# Side-chain preferences at a helical surface of a Sphingomonas parva BLUF domain-containing protein

The binder covers a mostly helical surface of a BLUF domain-containing protein from Sphingomonas parva, where tyrosines and aliphatic side chains lie among arginines and a glutamate. All structures and binding effects here are computed and would need confirmation by experiment.

Target sequence: MLSETLLRKRHEGKTRTASGWRRPEEGTTLKTLLFVSASRIERTEEAEQLRAIVAAGRRRNASLGVYSALVAARGHFGEVVDGPEDHVDAVMATIAGDPRHERVKVVLEQTVAGAPPRPGMDLVYSGGSLYVARYITPLIELDRGARDQAELASQLLYMIRELARACPS

Starting minibinder, 81 residues: MRIRVKGEDIELDLYIDTKDRKEFLDKAIKYMDELDEIAQENKGKKIKITLEFGESGKLISKQHQQLFYDEIKYLNKIAKQ

Here is the predicted structure of the unmutated complex.
Amino acid sequence: MLSETLLRKRHEGKTRTASGWRRPEEGTTLKTLLFVSASRIERTEEAEQLRAIVAAGRRRNASLGVYSALVAARGHFGEVVDGPEDHVDAVMATIAGDPRHERVKVVLEQTVAGAPPRPGMDLVYSGGSLYVARYITPLIELDRGARDQAELASQLLYMIRELARACPS
Amino acid sequence: MRIRVKGEDIELDLYIDTKDRKEFLDKAIKYMDELDEIAQENKGKKIKITLEFGESGKLISKQHQQLFYDEIKYLNKIAKQ
Repeated sequence: MLSETLLRKRHEGKTRTASGWRRPEEGTTLKTLLFVSASRIERTEEAEQLRAIVAAGRRRNASLGVYSALVAARGHFGEVVDGPEDHVDAVMATIAGDPRHERVKVVLEQTVAGAPPRPGMDLVYSGGSLYVARYITPLIELDRGARDQAELASQLLYMIRELARACPS
Repeated sequence: MRIRVKGEDIELDLYIDTKDRKEFLDKAIKYMDELDEIAQENKGKKIKITLEFGESGKLISKQHQQLFYDEIKYLNKIAKQ
């Protein structure tokens, strides 16, 4: 009966706050967010700009307890952002305003249980793969008619997480 | 992982023979792109592409294995028309 969004809001309202004050401690809400976007980076500058994005992202994420994993394929981005809910939201606001991409679309957003991630950022794939891009471009653009949008977002999440597990630390 | 391509003018076996997850994924993605080229070049020639993971499948999740199976299914459709 109740929607997932409505239930999520009610669970957030179940904290022990009686008079409207609550200091979150061990009950910090964690969020996973996946977005896709179209790159504005020129092909000849891509390697340098991606290195700069990752270096800045590592510093930002370390200060916020956030982990993110970036895929760059054929002029498009996919990125997972994990961490405390408020910090993920702050990171996403910064990312959404970044002029190096456009048509930023959050395609998956969920509250998760467990421990905060190890902070950082990885570029888990950069290249021209049509296979990899096939999981990003339909999410930005109109569906090719053969796939469920929610299913495709879930598949991209799995791909990014598997690529991230393969990254050397 | 083993990928076979079989058709009138083509017979190809591709292998990934590694225990390293990073190497496996890099090669698997590269093979998917090479197979895309093969499927495009062989439209209407009734080729068939098959995929088996074997022991290397343990390097990735079942969900990720399914993504590779879905790609092979897609490429076979392209090769038919």

Mutations are always in the binder. Each mutant is made from, and compared with, the parent sequence, meaning the best design up to that point.

## The Tyr131 patch and the Glu162 flank

The first mutant combines Ile29Asn and Glu71Tyr. Ile29, in helix 1, packs against target Tyr125, Tyr131 and Val132, while Glu71, in helix 3, touches target Tyr131 and forms a salt bridge with Arg134. This variant is predicted to bind far less strongly, and no reliable pose emerges. A polar amide may suit the hydrophobic patch poorly, but the two effects cannot be separated.

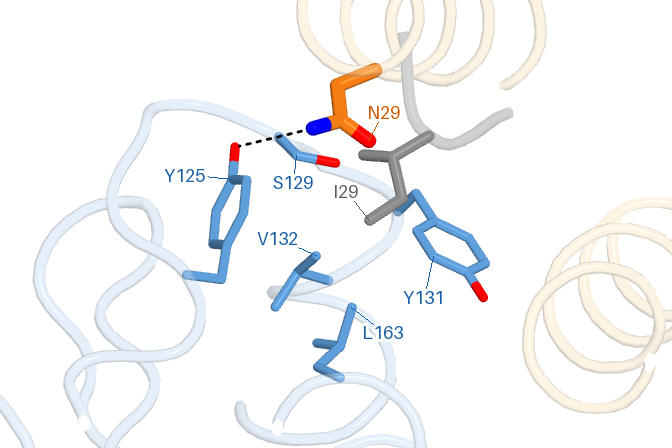
Ile29Asn near target Tyr125, Tyr131 and Val132, with the old side chain gray, the new one orange and target residues blue. Each close-up shows one of several predicted models, with close polar atoms joined by dashes; some don't hold up in repeat predictions, and the text doesn't count them.

Arg21Glu changes a helix 1 residue that rests on target Arg165 and Ala166, close to the former's positive charge. Incorporating it is predicted to reduce affinity. Glu21 forms a salt bridge with Arg165 but stops packing against it and approaches target Glu162, apparently trading one repulsion for another.

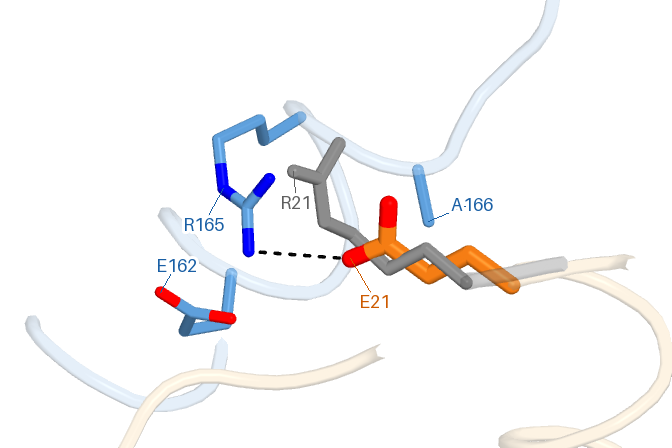
Arg21Glu with target Glu162, Arg165 and Ala166.

Asp36Tyr and His64Tyr come together. Asp36, in helix 1, pairs with target Arg134, and His64, in helix 3, lies against target Glu162. The prediction is enhanced binding, and both enter the parent sequence. Tyr36 exchanges the salt bridge for packing on target Leu130, and Tyr64 reaches target Met159 as well as Glu162. Either ring could help by burying more nonpolar surface.

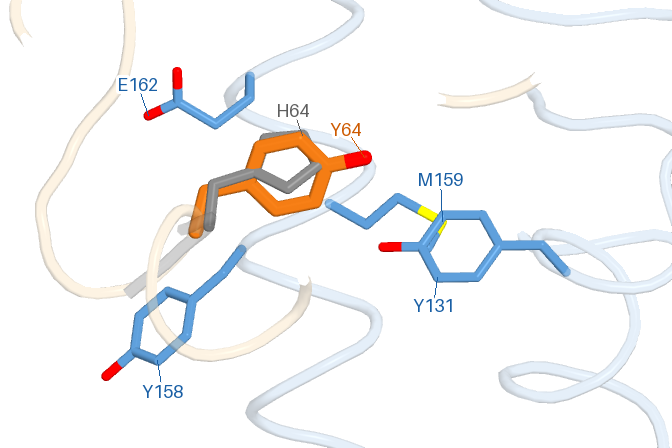
His64Tyr with target Tyr131, Tyr158, Met159 and Glu162.

## Helix 1 and the surface around Leu163

Leu25His replaces a helix 1 leucine that packs against target Leu163. It is expected to disfavor complex formation by a wide margin. His25 touches target Ala166 instead, and binder Ile29, Met32 and Asp33 lose contacts with the target, although Asp33 gains another. The polar ring seems to fit this hydrophobic spot badly enough to disturb the helix's seating.

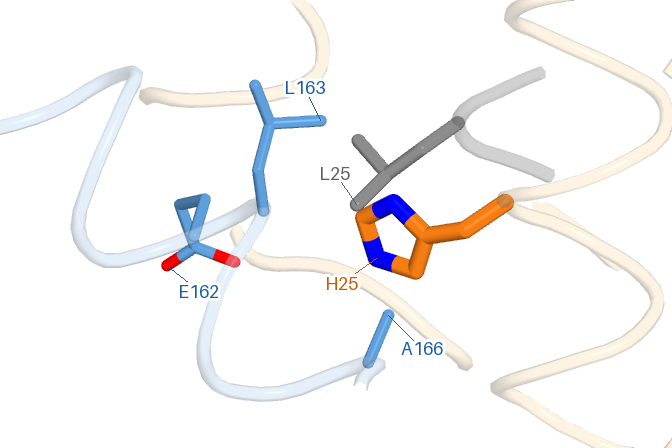
Leu25His with target Glu162, Leu163 and Ala166.

Tyr64Phe removes the hydroxyl from the ring lying on target Met159 and Glu162. With this modification, predicted affinity holds about steady, and Tyr64 is retained. Phe64 packs against target Glu162 and Leu163 while nearby hydrogen bonds rearrange, suggesting that the hydroxyl is dispensable in this parent.

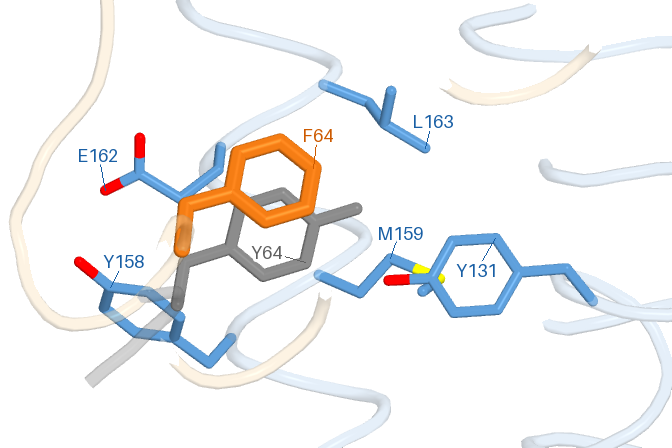
Tyr64Phe with target Tyr131, Met159, Glu162 and Leu163.

Arg21Glu is next paired with Ile29Gln. Here Arg21 packs on target Arg165 and Ala166 and hydrogen-bonds to the Arg165 backbone, while Ile29 contacts target Tyr131 and Val132. The modelled complex is far less tight than the parent's. Glu21 loses Arg165 and sits near target Glu162, and Gln29 keeps the isoleucine's partners. Since Arg21Glu alone cost less in the earlier parent, an amide against nonpolar surface probably adds to the penalty.

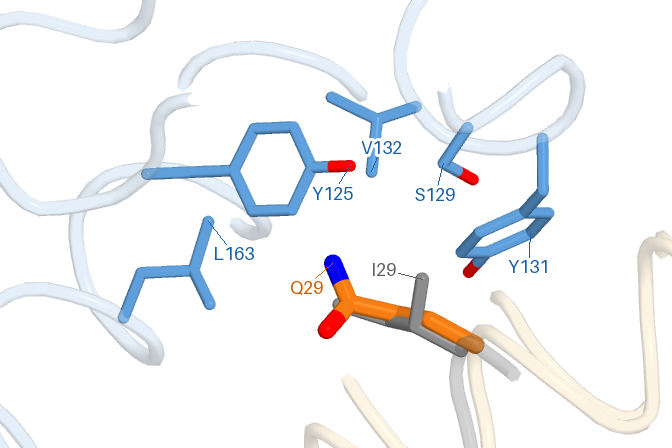
Ile29Gln with target Tyr125, Tyr131 and Val132.

Arg21Leu puts an uncharged side chain in place of the arginine beside target Arg165 and Ala166. This variant is predicted to bind more strongly, and it becomes the parent sequence. Leu21 packs against both residues, and the backbone of binder Leu59 gains a hydrogen bond to Arg165. Leucine plausibly preserves the packing while escaping repulsion from either Arg165 or Glu162.

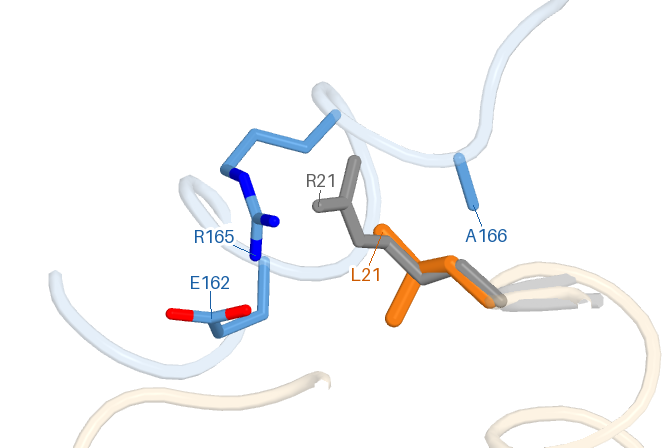
Arg21Leu with target Glu162, Arg165 and Ala166.

Lys19Asp reverses the charge of a loop residue with no persistent target contact. Incorporating it is expected to leave affinity essentially unaltered, and it is not kept. Asp19 also stays clear of the target, which presumably explains the indifference.

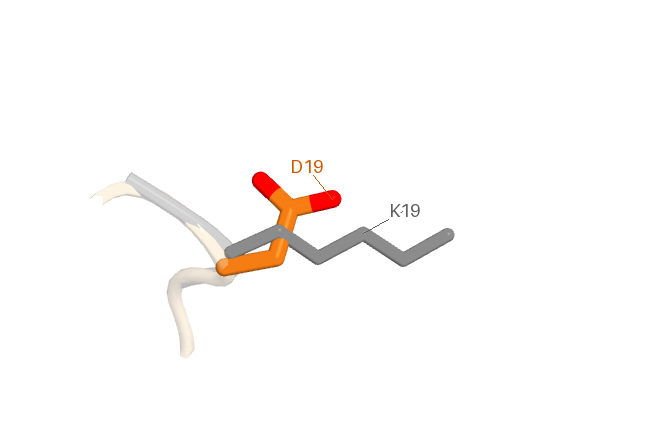
Lys19Asp, with no target residue near enough to draw.

## Helix 3 and the neighboring charged rim

Leu67Lys changes a helix 3 residue that packs against target Gln155 in this parent. The prediction is greatly reduced binding. Lys67 touches target Tyr135 and hydrogen-bonds to Gln155, and binder Tyr36 gains contacts, though Ile29 loses target Tyr125. The cost of partly burying a charge probably outweighs the additions.

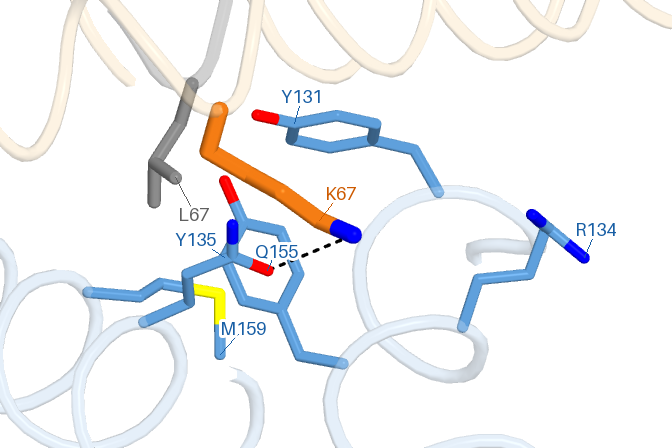
Leu67Lys with target Tyr135, Gln155 and Met159.

Leu67Arg and Tyr74Arg alter helix 3 residues that rest on target Gln155 and Arg134, respectively. Together they are predicted to disfavor complex formation strongly. Arg67 packs against target Tyr135 and Gln155, much as lysine did, and Arg74 puts its positive charge beside target Arg134. Charge burial and repulsion may both contribute.

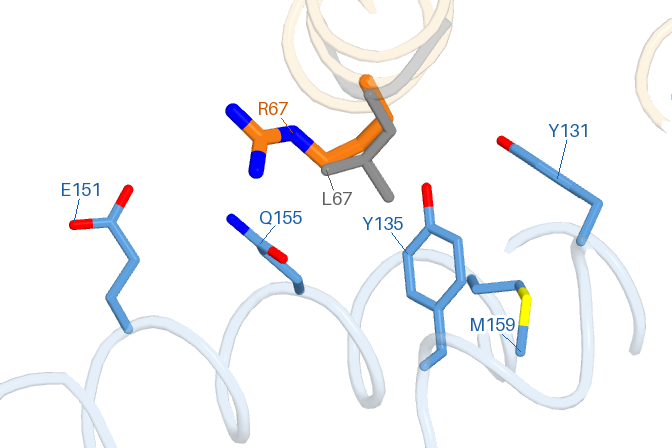
Leu67Arg with target Tyr135, Gln155 and Met159.

Leu21Tyr and Tyr36Phe modify the contact with target Arg165 and Ala166 and the contact with target Leu130. The binder's computed affinity falls. Both new rings keep those partners, and Tyr21 adds hydrogen bonds to target Glu162 and Arg165, but binder Ser61 loses its backbone hydrogen bond to Glu162. The contacts do not reveal which mutation is responsible.

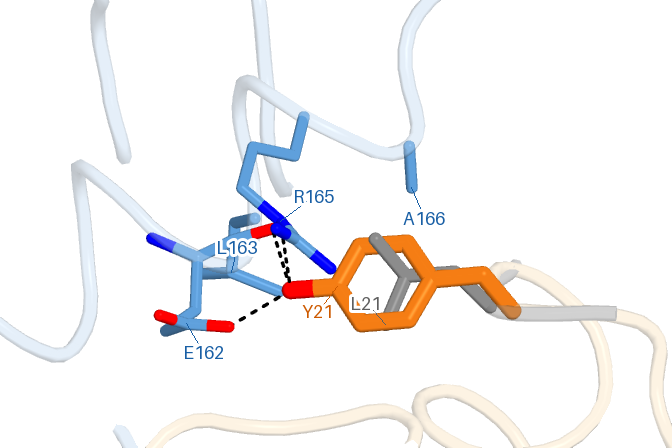
Leu21Tyr with target Glu162, Arg165 and Ala166.

Gln63Glu adds a charge to a helix 3 residue lying against target Tyr158. The complex is predicted to be about as tight as the parent's, so Gln63 stays. The similarly shaped Glu63 makes the same contact, which appears not to depend on the amide.

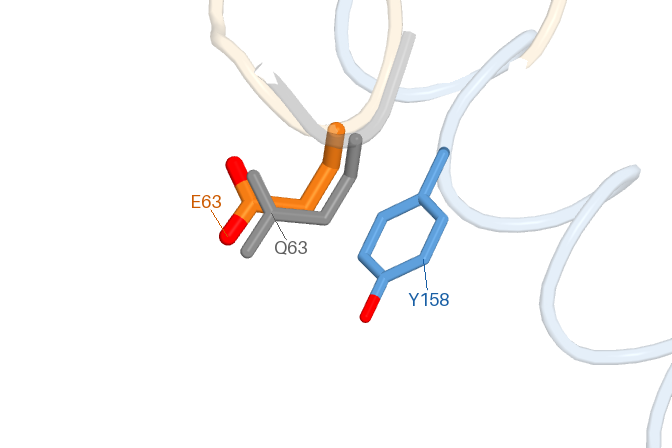
Gln63Glu with target Tyr158.

Leu21Glu replaces the leucine on target Arg165 and Ala166. This variant is expected to bind less strongly. Glu21 forms a salt bridge with Arg165 but again lies near target Glu162 and gives up packing on Arg165, for which the ion pair seemingly cannot compensate.

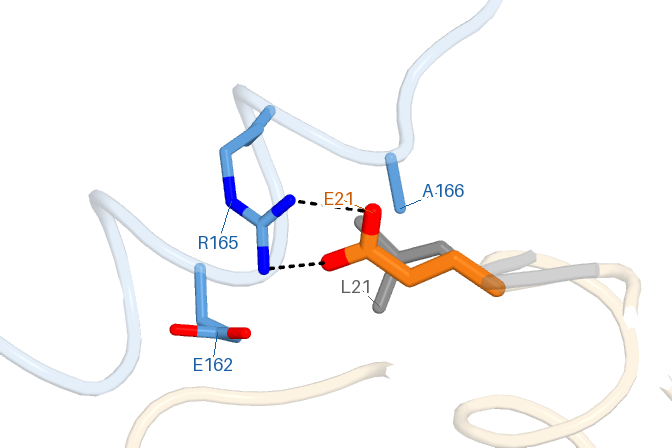
Leu21Glu with target Glu162, Arg165 and Ala166.

## The helix from Leu130 to Tyr135 and its surroundings

Asp33Trp is combined with Tyr36Phe, both in helix 1. Asp33 hydrogen-bonds to target Ser129 and the backbone of Leu130 and Tyr131, while Tyr36 packs on Leu130. Incorporating the pair is predicted to reduce affinity sharply. Phe36 keeps its contact, but Trp33 merely packs against target Gly128, Ser129 and Leu130, and binder Ser61 loses its backbone bond to target Glu162. Aspartate is well suited to capping the exposed backbone amides at the start of a helix, so losing that cap is a likely cause.

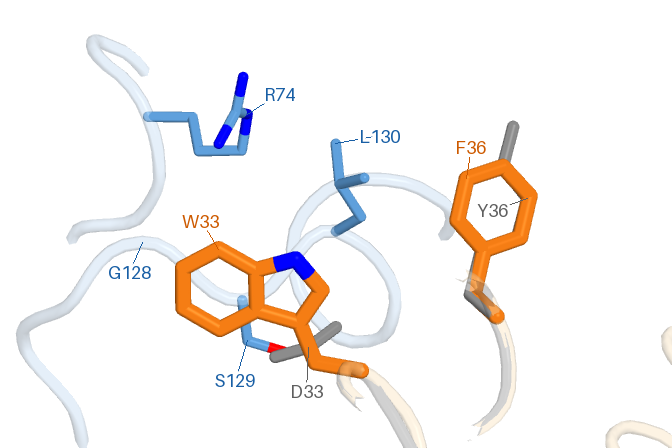
Asp33Trp and Tyr36Phe with target Arg74, Gly128, Ser129 and Leu130, the old binder overlaid on the new pose.

Phe53Leu accompanies Glu71Tyr. Phe53 is a loop residue without lasting target contact, and Glu71 touches target Tyr131 and pairs with Arg134. The prediction is enhanced binding, and both are carried forward. Tyr71 packs against Tyr131 and Arg134, binder Tyr64 gains a hydrogen bond to Tyr131, and Leu53 remains out of contact. The new ring is the more direct explanation, though an indirect effect of Leu53 is possible. Its tolerance here also points to Ile29Asn as the first mutant's problem.

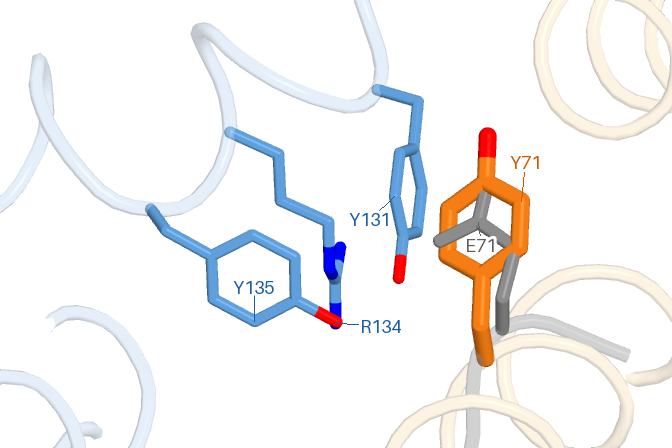
Glu71Tyr with target Tyr131, Arg134 and Tyr135.

Met32Ser and Asp33Thr change adjacent helix 1 residues, one packing on target Tyr131 and the other hydrogen-bonding to target Ser129 and the following backbone. They are expected to disfavor complex formation severely, and the binder cannot be placed with confidence. The shorter serine and uncharged threonine may remove packing and capping at once.

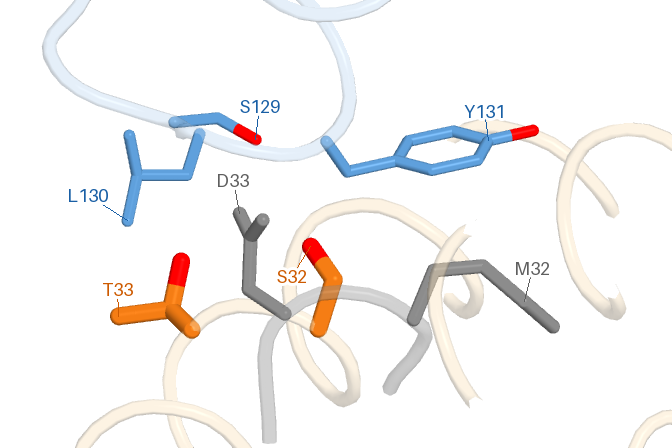
Met32Ser and Asp33Thr with target Ser129, Leu130 and Tyr131.

Lys62Pro and Gln63Glu lie at the start of helix 3, where Lys62 has no regular target contact and Gln63 rests on target Tyr158. Predicted affinity holds roughly steady, and neither is adopted. Glu63 keeps the contact and Pro62 makes none. Proline is often tolerated in a helix's first turn, which may apply here.

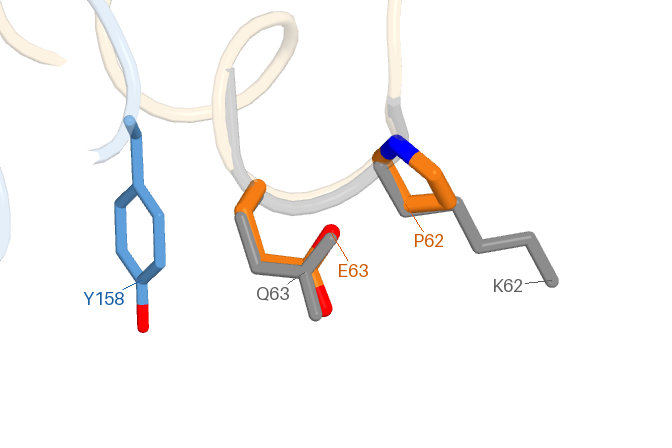
Lys62Pro and Gln63Glu with target Tyr158.

Asp33Phe and Asp70Thr replace the aspartate bonded to the target's Ser129 to Tyr131 segment and a helix 3 aspartate that grazes target Gln155. The modelled complex is much less tight than the parent's. Thr70 only brushes target Tyr135 and Gln155, and binder Leu67 gains contacts, while Phe33 packs on target Gly128, Ser129 and Leu130 without hydrogen bonding. The missing cap is again the probable cause, although position 33 is never changed alone.

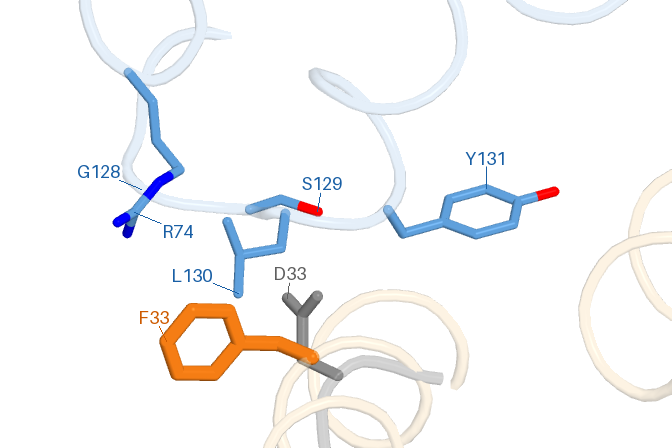
Asp33Phe with target Gly128, Ser129, Leu130 and Tyr131.

## The interface as a whole

The best design carries Arg21Leu, Asp36Tyr, Phe53Leu, His64Tyr and Glu71Tyr. It is predicted to bind far better than the starting binder, with a confidently modelled interface.

Final sequence: MRIRVKGEDIELDLYIDTKDLKEFLDKAIKYMDELYEIAQENKGKKIKITLELGESGKLISKQYQQLFYDYIKYLNKIAKQ

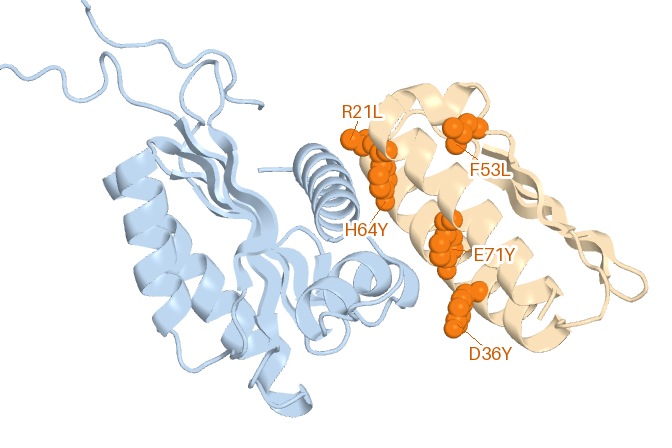
The final complex, with the target pale blue, the binder pale orange and side chains that differ from the start as orange spheres.

Along binder helix 1, the predictions favor Leu21 against target Arg165 and Ala166, Leu25 against Leu163, and Ile29 and Met32 around Tyr131. They favor keeping Asp33 to cap the target helix after Ser129, with Tyr36 covering target Leu130. Along binder helix 3, they favor an aromatic ring at position 64 beside target Glu162, Leu67 against Tyr135 and Gln155, and Tyr71 and Tyr74 against Arg134, although the evidence for positions 32, 33, 36, 71 and 74 comes only from paired mutations. Binder positions 19, 62 and 63 appear tolerant.

The predictions disfavor charge at binder position 21, polar replacements at 25 and 29, positive charge at 67 and loss of Asp33. On this surface, well-fitted nonpolar packing and one well-placed aspartate are expected to serve better than added salt bridges or side-chain hydrogen bonds.